Engineer: What is the target, and where does the binder sit?

Analyst: It is the Chlorovirus 5'RNA triphosphatase A449R. The site combines hydrophobic side chains on helices with neighbouring loops rich in charged residues. Every structure and outcome here is a computed prediction, with nothing measured at the bench.

Engineer: The target sequence is: MATPKSFRDNLAEILKTHDFRTVELEFRLGFQAPGEFITNINKHVWTTAKEKLGTPAQELVMVDKYIRSTPGESSRYVVFPDGQGYWEHKKKVAKETTTGGKYGVRSAFSLERRENGKPPVSFRMQRTKYRTTFVKGPWKIDFTRVESIPATDRDCESTYEIEVELYDMFYLFEKELDIIIQEGNKLVQSIVM

The starting minibinder, 83 residues long, is: MLGLSEEEQIAEIEKFLEELKAERKRNPDLTAREAARRLQDFLKERFGLIGTSLNQDVYRSFSESVQDVIYAAMRWVWLLKLE

How do they meet?

Analyst: On the binder's fourth helix, Met74, Val77 and Trp78 gather around target Phe173, while Asp68, Tyr71 and Arg75 face the target stretch from Leu15 to Arg21. I label target residues as such; all others are the binder's.

Engineer: Are serine in place of Gly51 and valine in place of Arg75 likely to harm binding?

Analyst: Yes, the prediction is worse. Arg75 hydrogen-bonds to the backbone of target Leu15, Lys16 and His18, which a valine side chain cannot do, and the mutant has no reliable placement. Gly51, in a loop, has no lasting contact, so losing the arginine is the likelier cause.

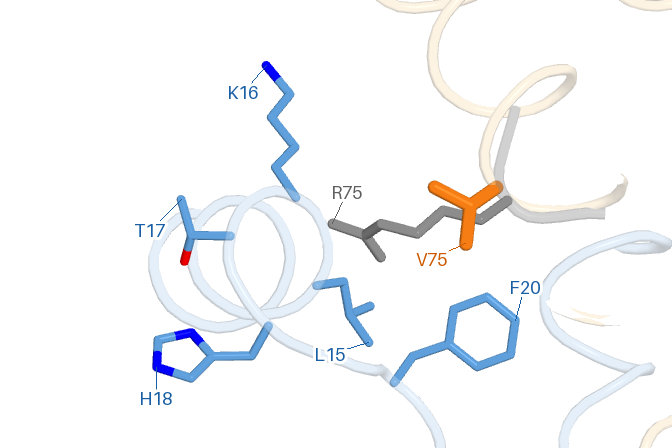
Valine (orange) in place of Arg75 (gray), overlaid on the earlier pose, with target Leu15 to His18 and Phe20 in blue. The close-ups each come from a single predicted structure, whose polar contacts are dashed; the text follows the consensus of the predictions, so the two can differ.

Engineer: With asparagine in place of Arg60 and valine in place of Ile70, how does the binder compare with the start?

Analyst: It is predicted to bind better and becomes the working design. On the third helix, Arg60 has no steady partner, whereas Asn60 hydrogen-bonds to target Tyr167. Asp57 now bonds to that tyrosine too, and Gln56 to target Asp168 and Met169. Position 70 stays out of steady contact. The shorter, neutral asparagine may let its helix settle closer, though neither substitution is tested alone.

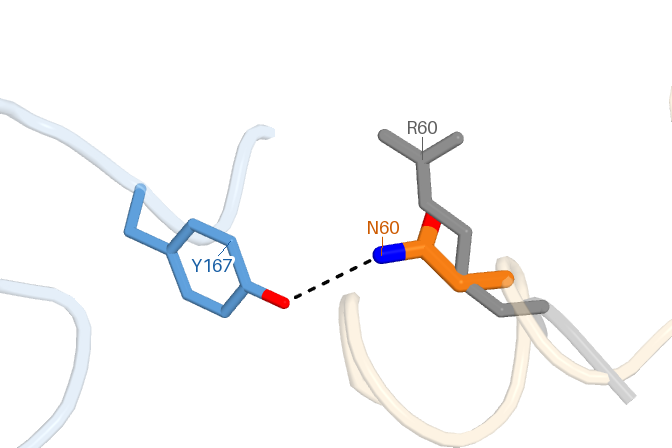
Asparagine in place of Arg60, beside target Tyr167.

Engineer: What do serine in place of Asn55 and glutamine in place of Tyr71 do to affinity?

Analyst: They lower predicted affinity. Gln71 keeps the tyrosine's packing and its bond to the backbone of target Phe20, but drops the bond to target Asp19. Position 55, on the third helix, only grazes the target either way. Gln56 and Asn60 lose their hydrogen bonds, and new contacts from Ile50 and Gly51 apparently fail to compensate.

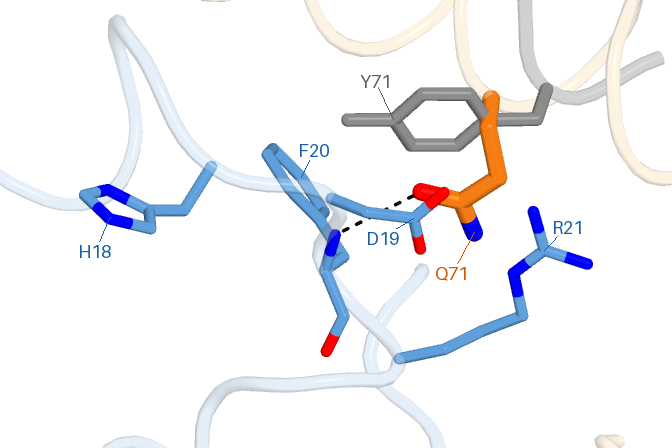
Glutamine in place of Tyr71, with target His18 to Arg21.

Engineer: Is serine in place of Asn55 likely to hurt alongside glutamine in place of Arg75?

Analyst: Yes, binding is predicted to be far worse, with no dependable pose. Asn55 has little contact to lose. Glutamine is shorter than arginine and uncharged, so it probably serves the target's backbone carbonyls less well.

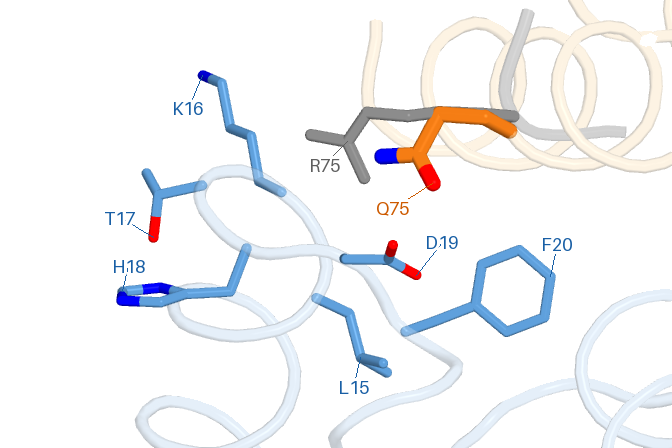
Glutamine in place of Arg75, with target Leu15 to Phe20.

Engineer: How does a mutant with lysine in place of Trp78 and tryptophan in place of Lys81 compare with the working design?

Analyst: Its modelled binding is far worse, and its position is uncertain. Trp78 lies against target Leu15, Phe20, Leu172 and Phe173, a greasy setting that should suit a charged lysine poorly. The swap also removes the Lys81 side chain, which bonds to the backbone of target Leu172, so both losses may count.

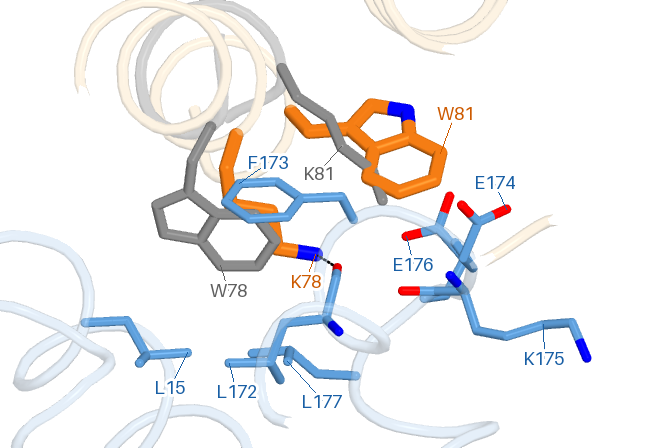
Lysine in place of Trp78 and tryptophan in place of Lys81, with target Leu15 and Leu172 to Leu177.

Engineer: What happens to affinity with methionine in place of Gln40 and lysine in place of Arg75?

Analyst: It is expected to fall. Lys75 still bonds to the backbone of target Leu15 and His18, but merely rests against target Lys16 and Phe20. A single amine may not match the spread of arginine's donors. On the second helix, Met40 also gives up a faint contact with target Glu174.

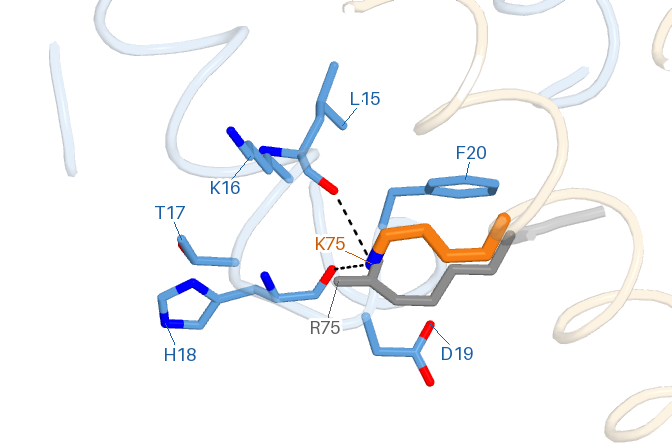
Lysine in place of Arg75, with target Leu15 to Phe20.

Engineer: Are isoleucine in place of Leu54 and glutamine in place of Arg75 likely to be harmful?

Analyst: Yes, the predicted harm is large, and no convincing complex forms. Leu54, in a loop, leans on target Phe170, and isoleucine's different branching could disturb that. Glutamine at 75 has now fared badly with different partners, which points toward the lost arginine.

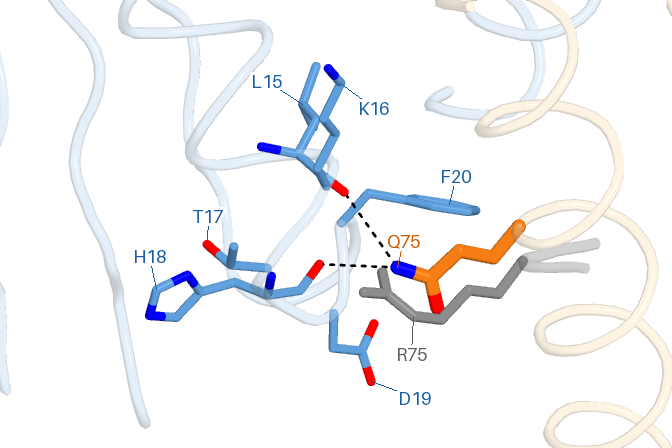
Glutamine in place of Arg75, near target Leu15 to Phe20.

Engineer: Where do lysine in place of Asn55 and asparagine in place of Val77 leave the binder, relative to the working design?

Analyst: Far behind in predicted binding, without a trustworthy pose. Val77 offers a nonpolar surface to target Phe173, and a polar amide is probably a poor replacement. Lysine also adds length and charge where Asn55 skims target Asp168 and Phe170.

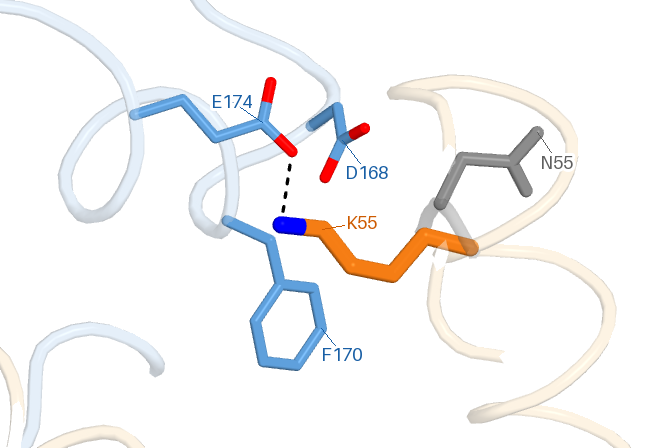
Lysine in place of Asn55, with target Asp168, Phe170 and Glu174.

Engineer: What do leucine in place of Asp57 and asparagine in place of Arg75 do to affinity?

Analyst: Computed affinity drops sharply, and the binder cannot be placed with confidence. Leucine cannot reproduce Asp57's hydrogen bond to target Tyr167, and asparagine is probably too short to span Arg75's backbone partners.

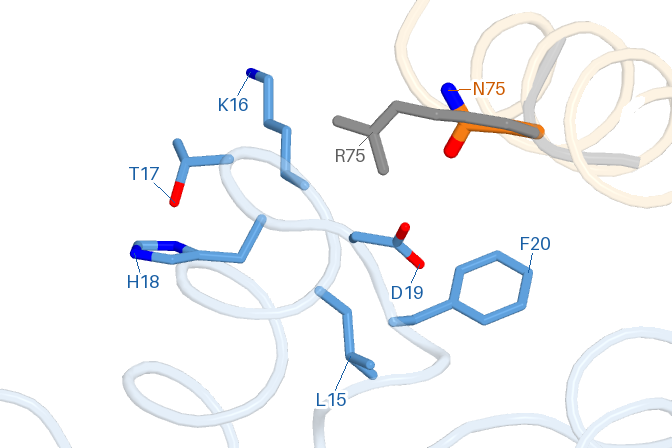
Asparagine in place of Arg75, overlaid on the earlier pose, with target Leu15 to Phe20.

Engineer: Are phenylalanine in place of Tyr59 and glutamine in place of Tyr71 likely to harm binding?

Analyst: No, they are predicted to help greatly, and both enter the working design. Phe59 loses the hydrogen bond to target Arg21 but stays against target Phe170. Gln71 loses the bond to target Asp19 but keeps the one to the backbone of target Phe20. Elsewhere, Arg33 gains a salt bridge with target Glu174, Leu39 meets target Phe170 and Asn55 bonds to target Tyr167, while Gln56 lets go of target Asp168 and Met169.

Giving up local bonds may let the binder seat itself better overall. Since Gln71 also appears in a losing mutant, either Phe59 drives the gain or glutamine's value depends on its company.

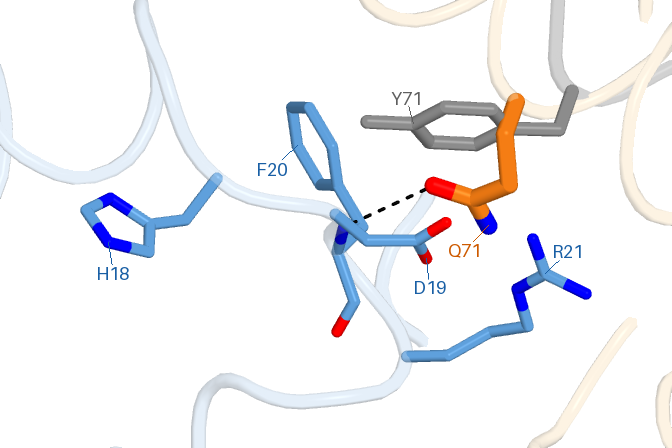
Glutamine in place of Tyr71, beside target His18 to Arg21.

Engineer: With alanine in place of Asn55 and isoleucine in place of Val70, how does binding compare with this working design?

Analyst: It is predicted to be far worse. Ala55 loses the bond to target Tyr167, though its backbone bonds to target Asp168. Both new side chains press on target Phe170, while Arg33's salt bridge and the packing of Ala36 and Leu39 disappear. Extra bulk at 70 might displace the second helix, but the two effects cannot be separated.

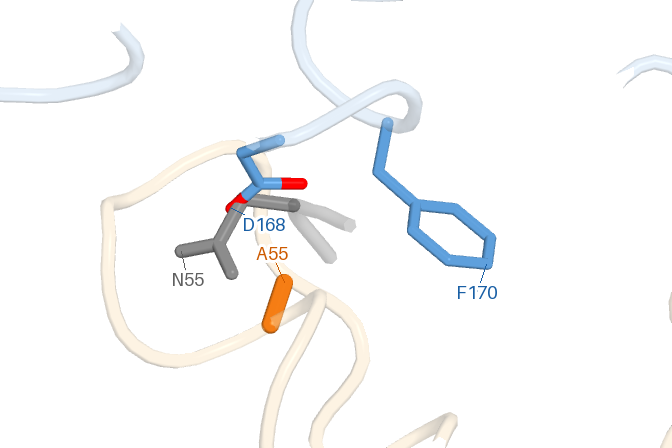
Alanine in place of Asn55, with the old binder overlaid on the new pose, near target Asp168 and Phe170.

Engineer: How does affinity respond to asparagine in place of Asp68 and tyrosine in place of Gln71?

Analyst: It falls steeply in the prediction, leaving no reliable pose. Asp68 sits near the like charge of target Asp19 but forms a salt bridge with target Arg21, so neutralizing it may cost more than it relieves. Restoring Tyr71 also undoes part of the earlier winning pair.

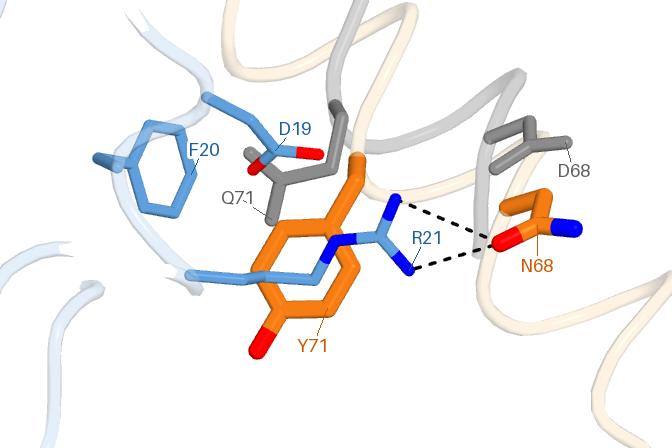
Tyrosine in place of Gln71 and asparagine in place of Asp68, with target Asp19, Phe20 and Arg21.

Engineer: Would valine in place of Gln56 and methionine in place of Lys81 be likely to hurt?

Analyst: Yes, expected binding is much weaker, and the docking is unresolved. Methionine lacks the amine with which Lys81 bonds to the backbone of target Leu172 and Lys175. Gln56 lies against target Tyr167 and shares a backbone hydrogen bond with it, an arrangement that branched valine could distort.

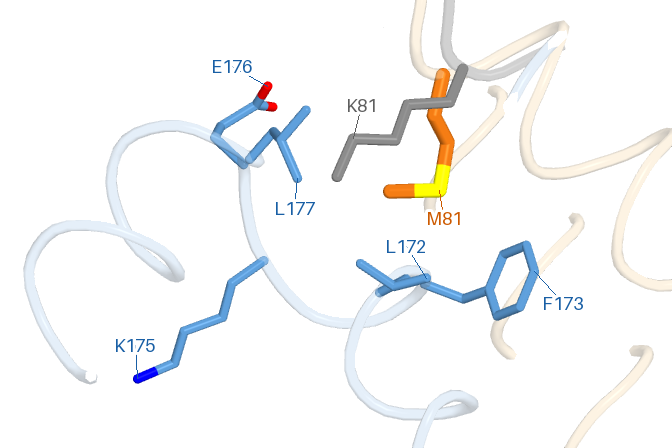
Methionine in place of Lys81, with target Leu172, Phe173 and Lys175 to Leu177.

Engineer: How does the binder compare after aspartate in place of Val70 and tyrosine in place of Leu79?

Analyst: It is modelled to bind far worse than the working design, with no settled placement. Val70 just brushes target Phe170, an unpromising neighbourhood for a charge. Leu79 rests on target Lys16, where a larger ring may fit poorly.

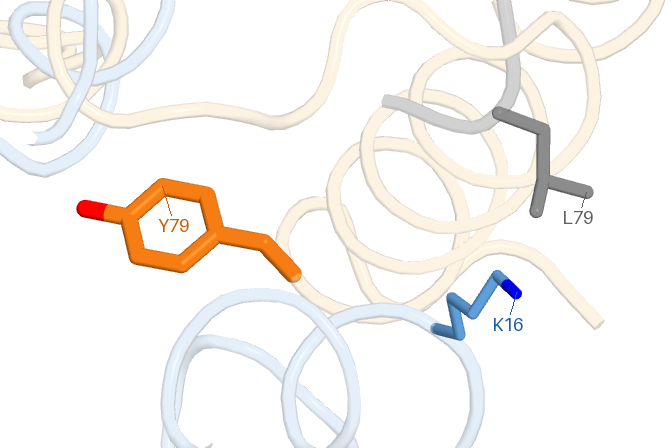
Tyrosine in place of Leu79, overlaid on the earlier pose, beside target Lys16.

Engineer: What do lysine in place of Phe47 and serine in place of Asn55 do to affinity?

Analyst: They raise predicted affinity, and both are carried forward. Ser55 trades the bond to target Tyr167 for contact with target Phe170, while Leu54 shifts from that phenylalanine to the tyrosine. Leu43 also reaches target Phe170, and Gln56's backbone bonds to target Asp168 again. Position 47, on the second helix, has no steady target contact either way, so the contacts leave its role unexplained. Ser55 appears in losing mutants too, so any benefit may depend on context.

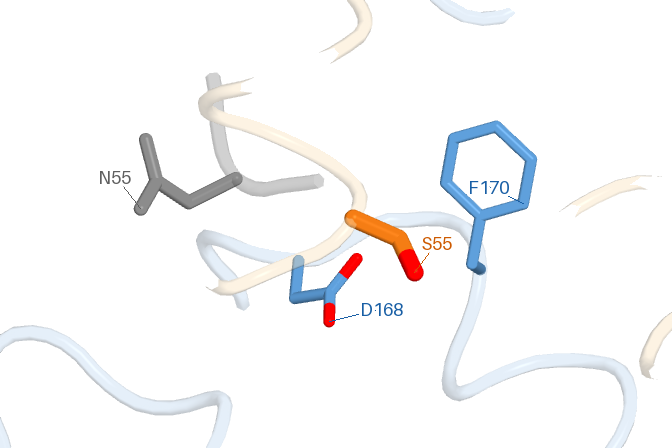
Serine in place of Asn55, with the old binder overlaid on the new pose, near target Asp168 and Phe170.

Engineer: Are tyrosine in place of Leu54 and leucine in place of Gln67 likely to be harmful?

Analyst: Yes, a large loss is predicted. Tyr54 leaves target Tyr167 and scarcely reaches target Asp168. On the fourth helix, Leu67 touches target Arg21 but cannot keep glutamine's hydrogen bond to it. Leu43's packing and Gln56's hold on target Asp168 also go, which apparently outweighs a bond that Arg75 regains to the backbone of target Lys16.

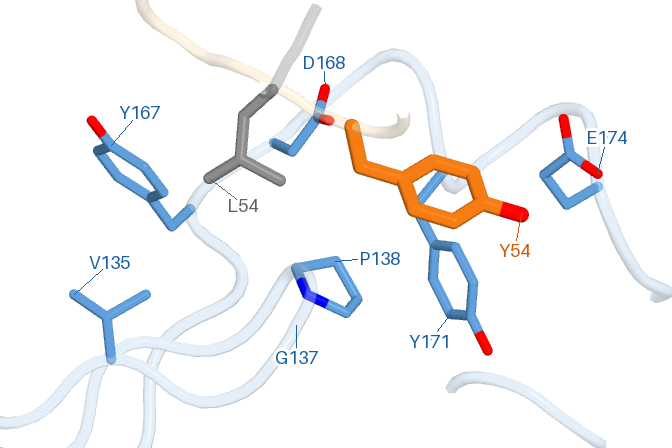
Tyrosine in place of Leu54, with target residues including Tyr167, Asp168 and Tyr171.

Engineer: With lysine in place of Gln56 and valine in place of Leu82, how does the mutant compare with the working design?

Analyst: Its computed binding is far worse. Gln56 nestles against target Tyr167 and Asp168 and hydrogen-bonds to target Asp168 and Met169, whereas Lys56 only leans on that methionine. Asn60 loses its bond to target Tyr167 as well. Val82 keeps leucine's contact with target Lys16, making position 56 the likelier cause.

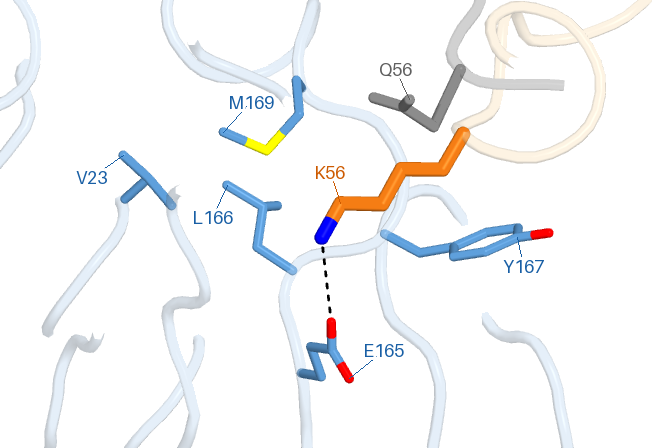
Lysine in place of Gln56, with the old binder overlaid on the new pose, near target Val23, Glu165 to Tyr167 and Met169.

Engineer: Which design is best overall?

Analyst: The one carrying Lys47, Ser55, Phe59, Asn60, Val70 and Gln71. It is predicted to bind far better than the start, with a confidently modelled interface. Its sequence is: MLGLSEEEQIAEIEKFLEELKAERKRNPDLTAREAARRLQDFLKERKGLIGTSLSQDVFNSFSESVQDVVQAAMRWVWLLKLE

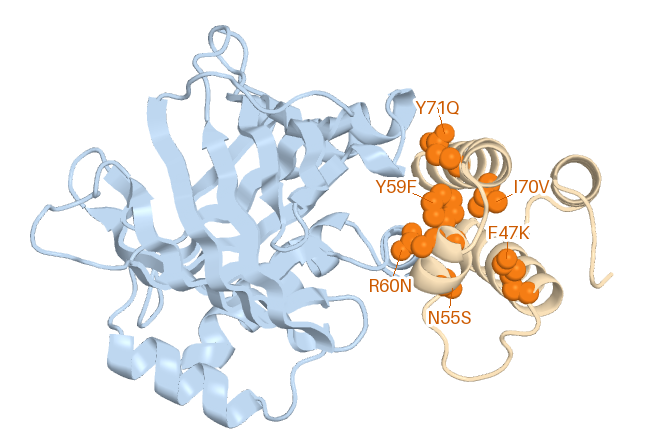
The final complex, with the target pale blue, the binder pale orange and side chains that differ from the start as orange spheres.

Engineer: So what does this target want from a binder?

Analyst: The substitutions come in pairs, so single-position preferences are inferences. The predictions favor a nonpolar centre: a large aromatic at 78 among target Leu15, Phe20, Leu172 and Phe173, with Ala36, Leu43, Phe59, Met74 and Val77 covering target Phe170 and Phe173.

Around it, they favor Gln56, Asp57 and Asn60 hydrogen-bonding along target Tyr167 to Met169, with leucine at 54 and a small polar residue at 55. Gln67 and Asp68 pair with target Arg21, Gln71 lies on target Asp19 and Phe20, Arg33 meets target Glu174, and Lys81 donates to the target's backbone. Arginine is favored at 75, where every mutant replacing it fares worse, although in the final complex it only rests against target Lys16.

They disfavor polar or charged side chains at 70, 77 and 78, branching near the backbone or a bulky ring at 54, and removing the bonding groups at 56, 57, 67, 68 and 81. Yet the best design gives up the tyrosine hydrogen bonds at 59 and 71, so the predictions seem to favor the fit of the whole interface over keeping every bond.